The target is a NUDIX hydrolase from Kribbella.

Target sequence: MTDTPSALRHPGAADGERPRARHEYGVRIGAGAVLRPGATAAVLDGERLLLTRRSDNGEWCLPGGGIDPGERPAETAEREVLEETGLTVRATELLGVYSDPDIVVVYPDGNRVQILGVLFRAEIVAGTAGVSDEVTEIGWFTAAEAAELPVIANHVPLLPTAYGLAGPYFNRPA

Starting binder: MSKAEEIRDLFMGLFKSMEKRVDKFKDEEDIKILFNIYLDAFEELVEQVGGNPSDFEDVFEVAEYKKEKALEELRELQEERR

Predicted starting complex, target first:
């Protein structure tokens, strides 16, 4: 099977092998990268925030992923929560836009990506009984607990907003 | 507790835990950039909720200390890799 570009299996999302994506940092290094649009969800149950753990490196993140052509960003966030956790949620509020030009994600195939992400508040609609934190690498964490986790760098600045401690985040220019 | 103080507590925890992840960085510049990214986010969010980041010098002091510890640990790892 050839590596068909249009039938994309993103290496970090592939099931068969667990190649690692890595982060590179530098002033405006995103100028040499491709923008990739994504959407994420902040789902709270009381004071605990839903996080998912990447199977390829043990890092935690807000549930989310790439926006497929034909989707609204809120639909992407809802779809990714369902796929990753089994929860049906409804996006109810825009919480922020994040795209840091000082961070590039480098995938095993050599693609260099600056993420352009949109974060939504999402409320649980159904499926509350079906999800276990030990089955699919899903967990519910207080802010103090999340501070101890290896959360991916692009999502760390979003945590106060995701916990409802602050308003919308947007990578304010320095 | 104010919103700004809750944000401060979260970032204090983040900075205190970061030196345990030094093996994820290629070089010292990576560490310096990452700490700046997190401090910029801290300032944005504190100001947004009506706080003044200059009231939280303890966060900047902890971040600077932990950054220096992370840089020291990276240098030690690189010596071992030679």
């Amino acid at each position: 099977m050839t590596d068909t570009p249009s039938a994309l299996r993103h290496p970090g999302a592939a099931d068969g092998e667990r190649p690692r994506a890595r982060h590179e940092y530098g002033v405006r290094i995103g100028a040499g990268a491709v923008l990739r649009p994504g959407a994420t969800a902040a789902v709270l149950d009381g004071e605990r925030l839903l996080l998912t753990r990447r199977s390829d490196n043990g890092e935690w993140c807000l549930p989310g992923g790439g926006i497929d052509p034909g989707e609204r960003p809120a639909e992407t966030a809802e779809r990714e929560v369902l796929e990753e956790t089994g929860l049906t949620v409804r996006a109810t509020e825009l919480l922020g836009v994040y795209s840091d030009p000082d961070i590039v994600v480098v995938y095993p195939d050599g693609n260099r990506v600056q993420i352009l992400g949109v974060l939504f508040r999402a409320e649980i609609v159904a499926g509350t009984a079906g999800v276990s934190d030990e089955v699919t690498e899903i967990g519910w964490f207080t802010a103090a607990e999340a501070a101890e986790l290896p959360v991916i760098a692009n999502h760390v600045p979003l945590l106060p907003t995701a916990y409802g401690l602050a308003g919308p985040y947007f990578n304010r220019p320095a | 507790m104010s919103k700004a103080e809750e944000i401060r507590d979260l970032f204090m925890g983040l900075f205190k835990s970061m030196e345990k992840r030094v093996d994820k960085f290629k070089d010292e510049e990576d560490i310096k950039i990452l700490f700046n990214i997190y401090l910029d986010a801290f300032e944005e969010l504190v100001e947004q909720v009506g706080g003044n980041p200059s009231d939280f010098e303890d966060v900047f002091e902890v971040a600077e200390y932990k950054k220096e510890k992370a840089l020291e640990e990276l240098r030690e790892l690189q010596e071992e890799r030679r």

All structures and binding outcomes here are computed predictions, and none has been measured.

## Variant 1: positions 13, 25 and 34

If G13→S, F25→V and L34→M are engineered into the starting binder, the target is predicted to find it a much looser partner. Binder F25, in the loop between the helices, and L34, on helix 2, both rest against target Y25. Neither replacement keeps that contact, and S13 loses glycine's faint touch on target A147. The binder shifts, with K3 and I7 leaving their partners too, which suggests that the packing around target Y25 helps hold it in place.

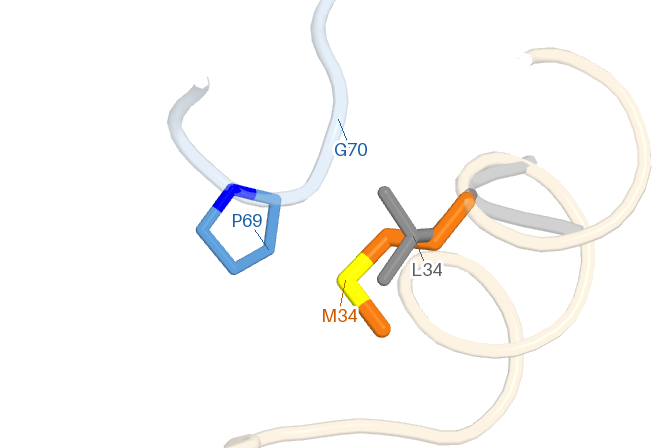
L34→M with the old binder laid onto the new pose, showing the old side chain in gray, the new one in orange and target P69 and G70 in blue. Throughout, dashed lines are the polar contacts of just the one model drawn; a bond that most other predictions lack is treated as absent in the text.

## Variant 2: positions 25, 44 and 45

With F25→Y, E44→N and L45→V, the modelled complex is likely tighter than with the parent, still the starting design. On helix 2, N44 keeps glutamate's hydrogen bond to the target F170 backbone and stays against R172, while the smaller V45 retains target P160 and Y169 but releases A166. The new loop tyrosine has no stable partner.

Elsewhere, binder D40 gains a salt bridge to target R172, and binder R21 gains one to target E59. Shorter side chains may let helix 2 settle differently, though no substitution can be credited alone. This becomes the parent.

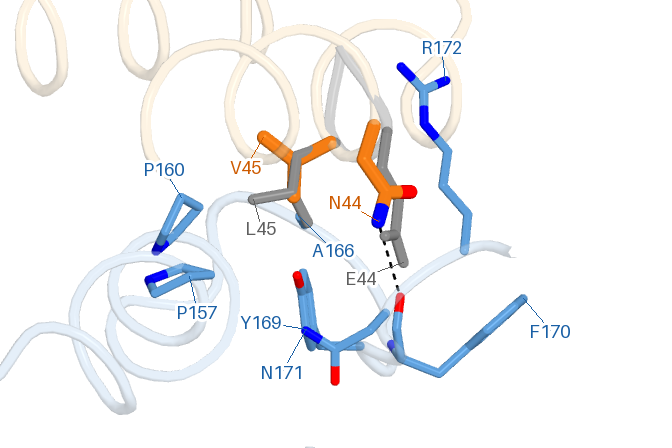
E44→N and L45→V, with target P160, A166, Y169, F170 and R172.

## Variant 3: positions 34, 41 and 49

The binder with L34→I, A41→M and V49→Y should, by prediction, bind far less avidly than the parent. These helix 2 positions normally meet target Y25, P157 and A166, respectively, but the variant cannot be placed reliably. Methionine and tyrosine may simply be too large for sites where small side chains sit close to the target.

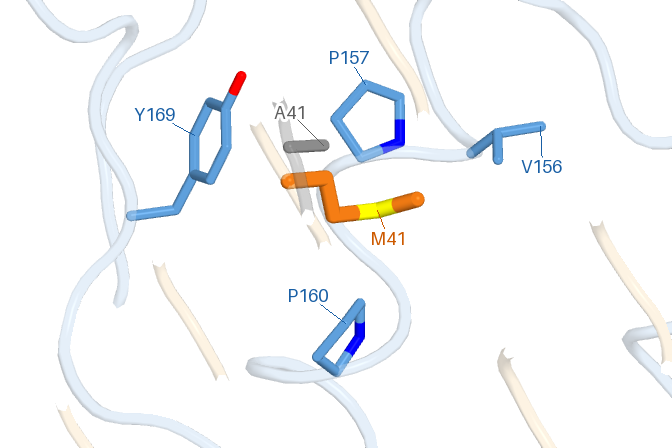
A41→M, with target V156, P157, P160 and Y169.

## Variant 4: positions 10, 38 and 49

In the model, L10→E, Y38→W and V49→K together seem to hurt badly. Parent L10, on helix 1, lies against target A143, A147, L159 and P160, while Y38 meets target V156 and V49 meets A166. No dependable complex emerges. Putting charges against nonpolar surface is a plausible cause, since they must shed water with little in return, but the bulkier tryptophan could also contribute.

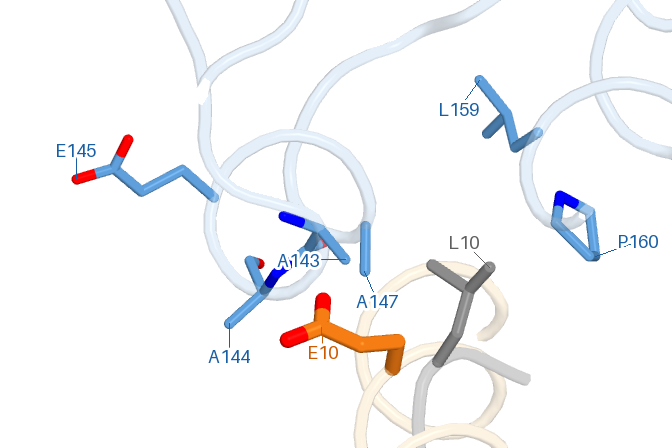
L10→E, with the variant laid onto the parent's pose beside target A143, A147, L159 and P160.

## Variant 5: positions 14, 38 and 49

According to the structural model, combining L14→F, Y38→F and V49→L greatly decreases binding. F14 extends from target A147 to V151, V156 and L159, and F38 adds A153 to V156. However, L49 only grazes target L165 and A166, binder S17 loses its hydrogen bond to the target A147 backbone, and binder V45 leaves target Y169. Extra bulk may win local contacts while disturbing the fit around them.

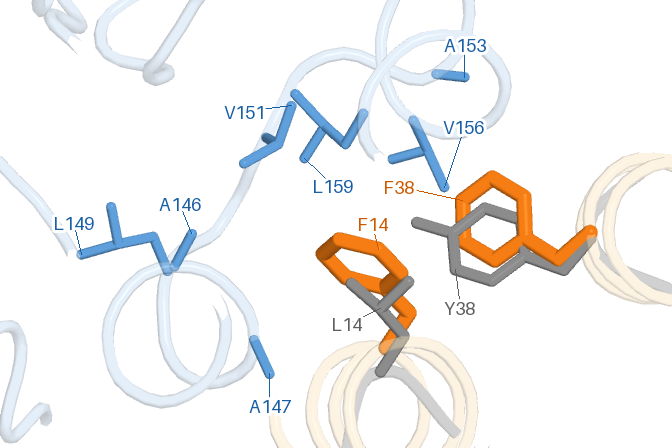
L14→F and Y38→F, with target A147, V151, A153, V156 and L159.

## Variant 6: positions 14, 21 and 26

Build in L14→V, R21→F and K26→R, and the target is expected to find the binder a tighter partner. On helix 1, V14 touches target V156 as well as A147 despite being smaller. F21 gives up the salt bridge to target E59 and lays its ring against L149 and P150, a good nonpolar match.

In the loop, K26 had no lasting contact. R26 forms a salt bridge with target E24 and a hydrogen bond to the target Y25 backbone, although the like-charged target R22 is close. Binder D30 also gains a bond to that backbone. Any of these could contribute, and all three substitutions carry forward into the new parent.

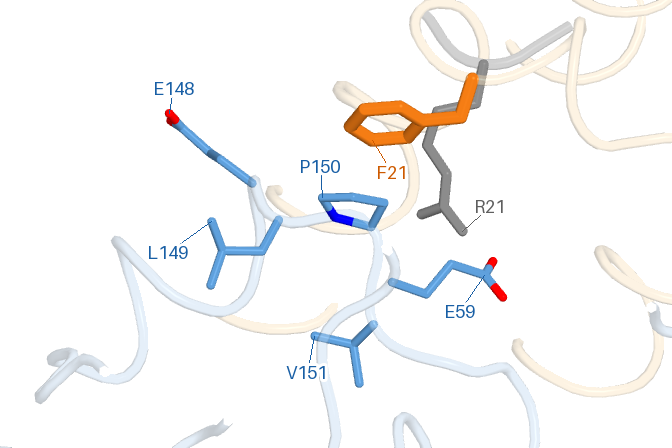
R21→F, with target E59, L149 and P150.

## Variant 7: positions 10, 38 and 47

The complex bearing L10→V, Y38→W and E47→Q is predicted to be far looser than the parent's. In the parent, L10 covers target L159 and P160, Y38 covers A153 and V156, and E47 pairs with R172. The variant has no trustworthy placement. Valine shortens the reach at position 10 and glutamine removes a complementary charge, while tryptophan, shared with variant 4, may again fit poorly.

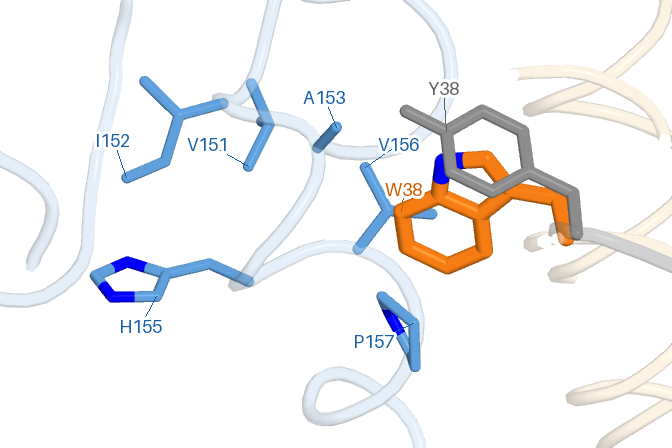
Y38→W, with the variant laid onto the parent's pose near target A153, V156 and P157.

## Variant 8: positions 10, 38 and 43

With L10→G, Y38→L and E43→D, the binder should bind much less avidly in the model. Glycine removes the side chain facing target L159 and P160 and tends to destabilize helices. Leucine replaces the ring over target A153 and V156, and aspartate shortens an acid that reaches target R172. The binding geometry is too uncertain to tell which matters most.

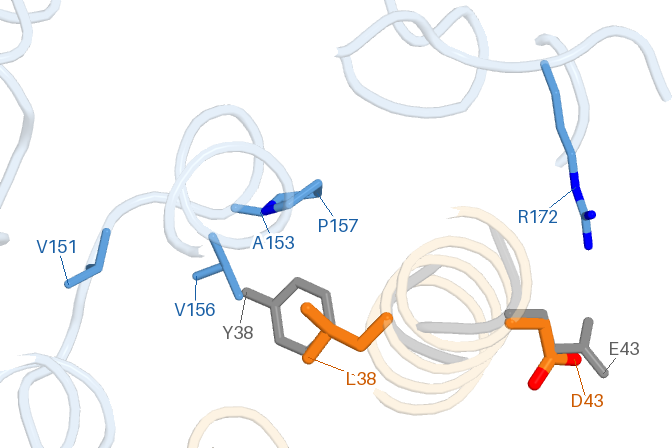
Y38→L and E43→D, with the variant laid onto the parent's pose near target A153, V156 and R172.

## Variant 9: positions 6, 14 and 21

The set E6→F, V14→W and F21→T seems to hurt predicted binding. F6 adds target A143 to its L165 contact, and W14 adds L159 and a hydrogen bond to the A146 backbone. But T21 only brushes target E59 and P150, no longer covering L149. Binder I7 and L10 both leave target P160, and L10 trades L159 for A143 and A147. The larger rings may be nudging helix 1 out of position.

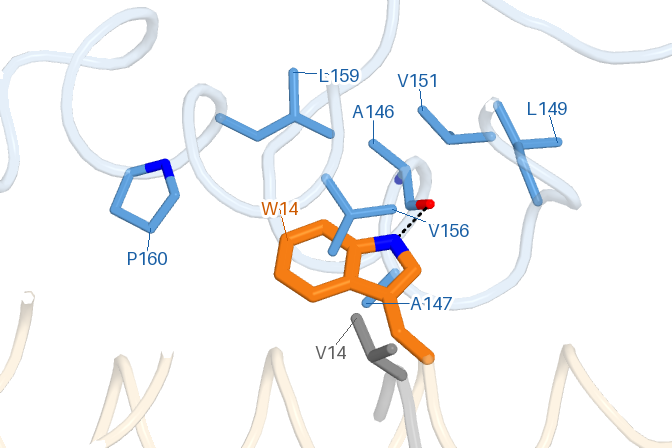
V14→W, with target A146, A147, V156 and L159.

## Variant 10: positions 13, 25 and 43

The model has G13→E, Y25→E and E43→L sharply decreasing binding. E13 puts a negative charge near target E148, where repulsion is likely, and binder S17 loses its hold on target A147 and E148. Binder Y25, which in this parent does rest against target Y25, loses that contact as glutamate. L43 cannot replace the salt bridge to target R172. Each substitution makes a poorer chemical match, so the blame may be shared.

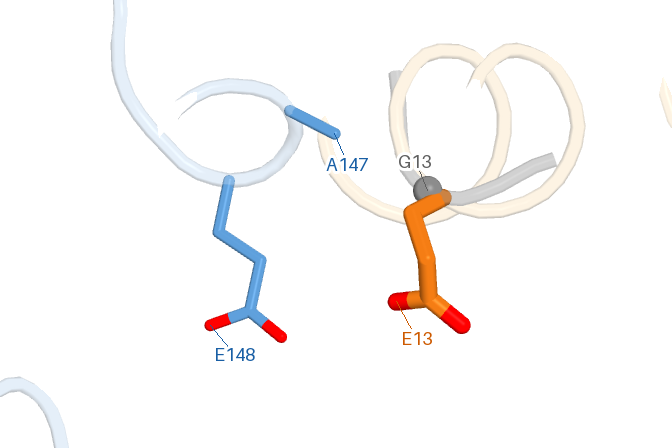
G13→E, with target A147 and E148.

## Variant 11: positions 6, 14 and 33

Given E6→Y, V14→N and I33→L, the binder is predicted to be a much looser partner for the target. Y6 adds target A143, and L33 keeps isoleucine's contacts with target Y25 and G26. N14 makes a backbone-to-backbone hydrogen bond with target A147, but sets a polar side chain against V156. Binder F21 leaves target L149, and R26 loses its backbone bond. The polarity at position 14 may be costly, though these contacts hardly explain so large a drop.

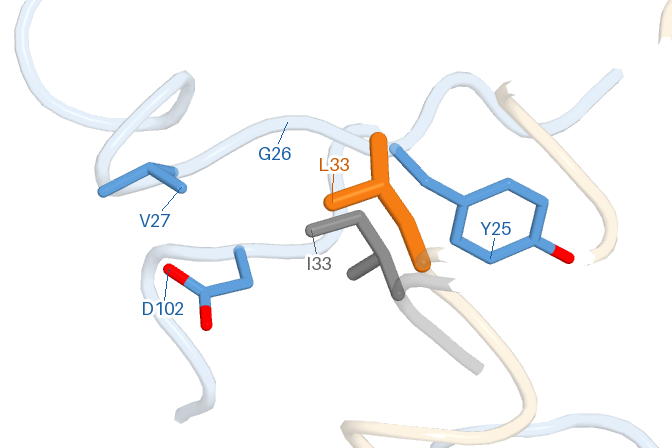
I33→L, with target Y25, G26, V27 and D102.

## Variant 12: positions 30, 34 and 40

With D30→E, L34→F and D40→F on helix 2, the computed complex is likely much looser than the parent's. E30 preserves the hydrogen bond to the target Y25 backbone, and F34 keeps that tyrosine while adding A153. F40 exchanges the salt bridge to target R172 for contact with A174. Binder E43 loses its bridge to R172 too, and R26 its backbone bond. The added nonpolar contact apparently does not repay these polar losses.

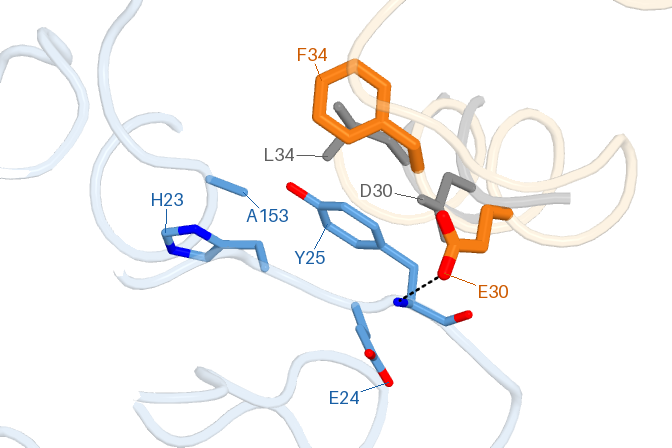
D30→E and L34→F, with target H23, E24, Y25 and A153.

## Variant 13: positions 7, 38 and 43

The binder with I7→M, Y38→P and E43→F is expected to bind far less avidly than the parent. The original residues meet target P160, the A153/V156 pair and R172, respectively, but the variant yields no credible docked structure. Proline lacks the backbone NH that a helix needs and could distort helix 2, while phenylalanine removes a charged partner for target R172.

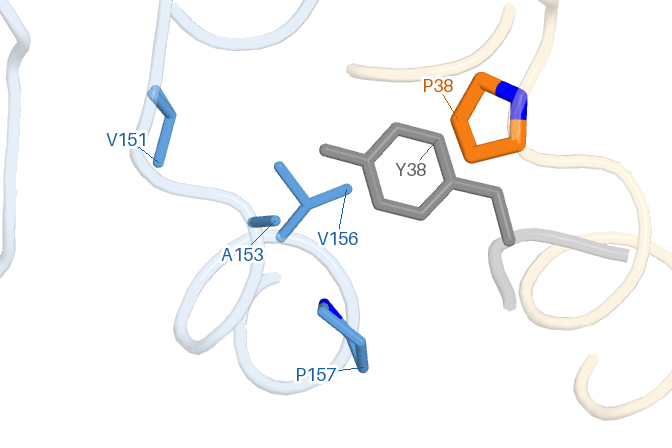
Y38→P, with the variant laid onto the parent's pose near target A153, V156 and P157.

## Variant 14: positions 11, 30 and 38

Together, F11→Y, D30→Q and Y38→L seem to hurt predicted binding severely. Y11 stays on target P160. Q30 still touches target Y25 but drops the backbone hydrogen bond, and L38 trades target A153 for P157 while keeping V156. Binder R26 also loses its packing with target E24 and its backbone bond. Every variant that replaces Y38 has fared badly, hinting that tyrosine fits especially well, though it is never changed alone.

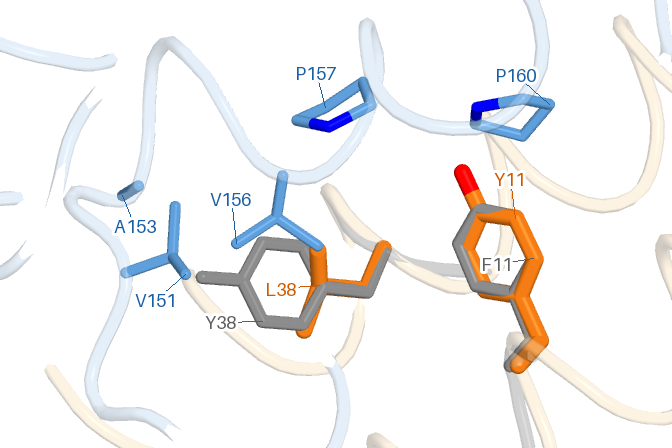
Y38→L and F11→Y, with target A153, V156, P157 and P160.

## Variant 15: positions 10, 24 and 30

According to the structural model, L10→F, K24→R and D30→Q leave binding essentially unaffected. F10 keeps target L159 and P160 and spreads onto A143, A147 and V156. R24 turns lysine's simple contact with target E59 into a salt bridge and adds a hydrogen bond to the N57 backbone. Q30 retains its backbone bond this time.

Against that, binder I7 leaves target P160, and R26 suffers the same losses as in variant 14, so gains and losses may cancel. Q30 is tolerated here, which points toward the other substitutions in variant 14. The parent stays.

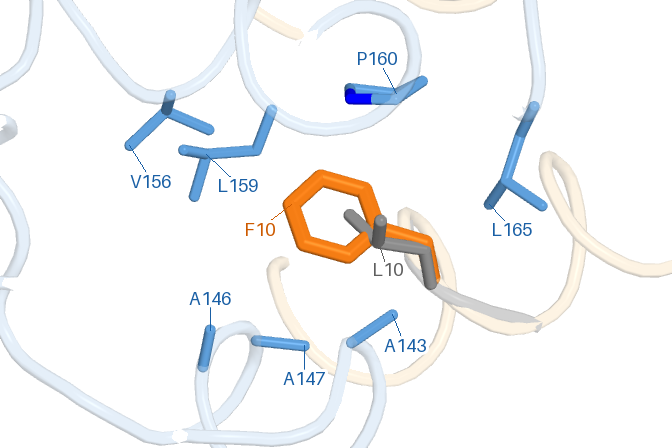
L10→F, with target A143, A147, V156, L159 and P160.

## What the target wants

The best predicted design is variant 6, carrying L14→V, R21→F, F25→Y, K26→R, E44→N and L45→V.

Final binder: MSKAEEIRDLFMGVFKSMEKFVDKYRDEEDIKILFNIYLDAFENVVEQVGGNPSDFEDVFEVAEYKKEKALEELRELQEERR

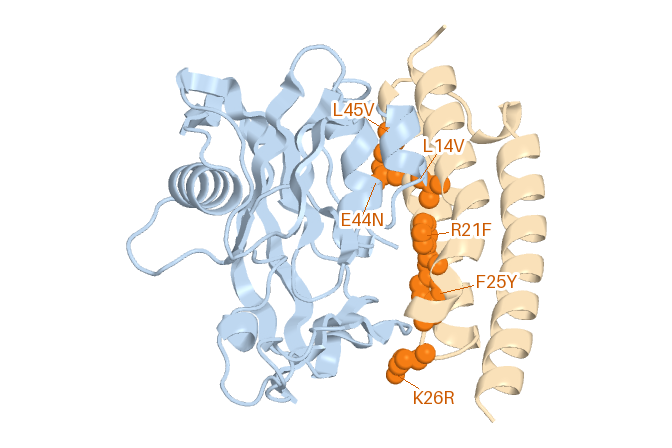
The whole final complex, with the target in pale blue, the binder in pale orange and side chains that differ from the start as orange spheres.

Since substitutions always come in groups, these preferences are inferences. Along the target's nonpolar face, the predictions favor I7, F11 and leucine or phenylalanine at binder position 10 around target P160. They also favor a compact V14 against target A147 and V156, F21 over L149 and P150, and Y38 over A153 and V156. Binder A41, V45 and V49 appear best kept small and nonpolar.

Around target Y25, the predictions favor an aromatic residue at binder position 25, with I33 and L34 alongside and R26 and D30 bonding to the target backbone. Binder R26 also pairs with target E24. Target R172 is matched by the acidic binder residues D40, E43 and E47, while binder N44 and Q48 hydrogen-bond to the nearby target backbone.

The predictions argue against charge on the nonpolar face, an acid near target E148, proline within helix 2 and stripping the acids around target R172. Be wary of bulk at binder positions 14, 41 and 49 as well, because a larger side chain can touch more of the target while the overall modelled fit gets worse.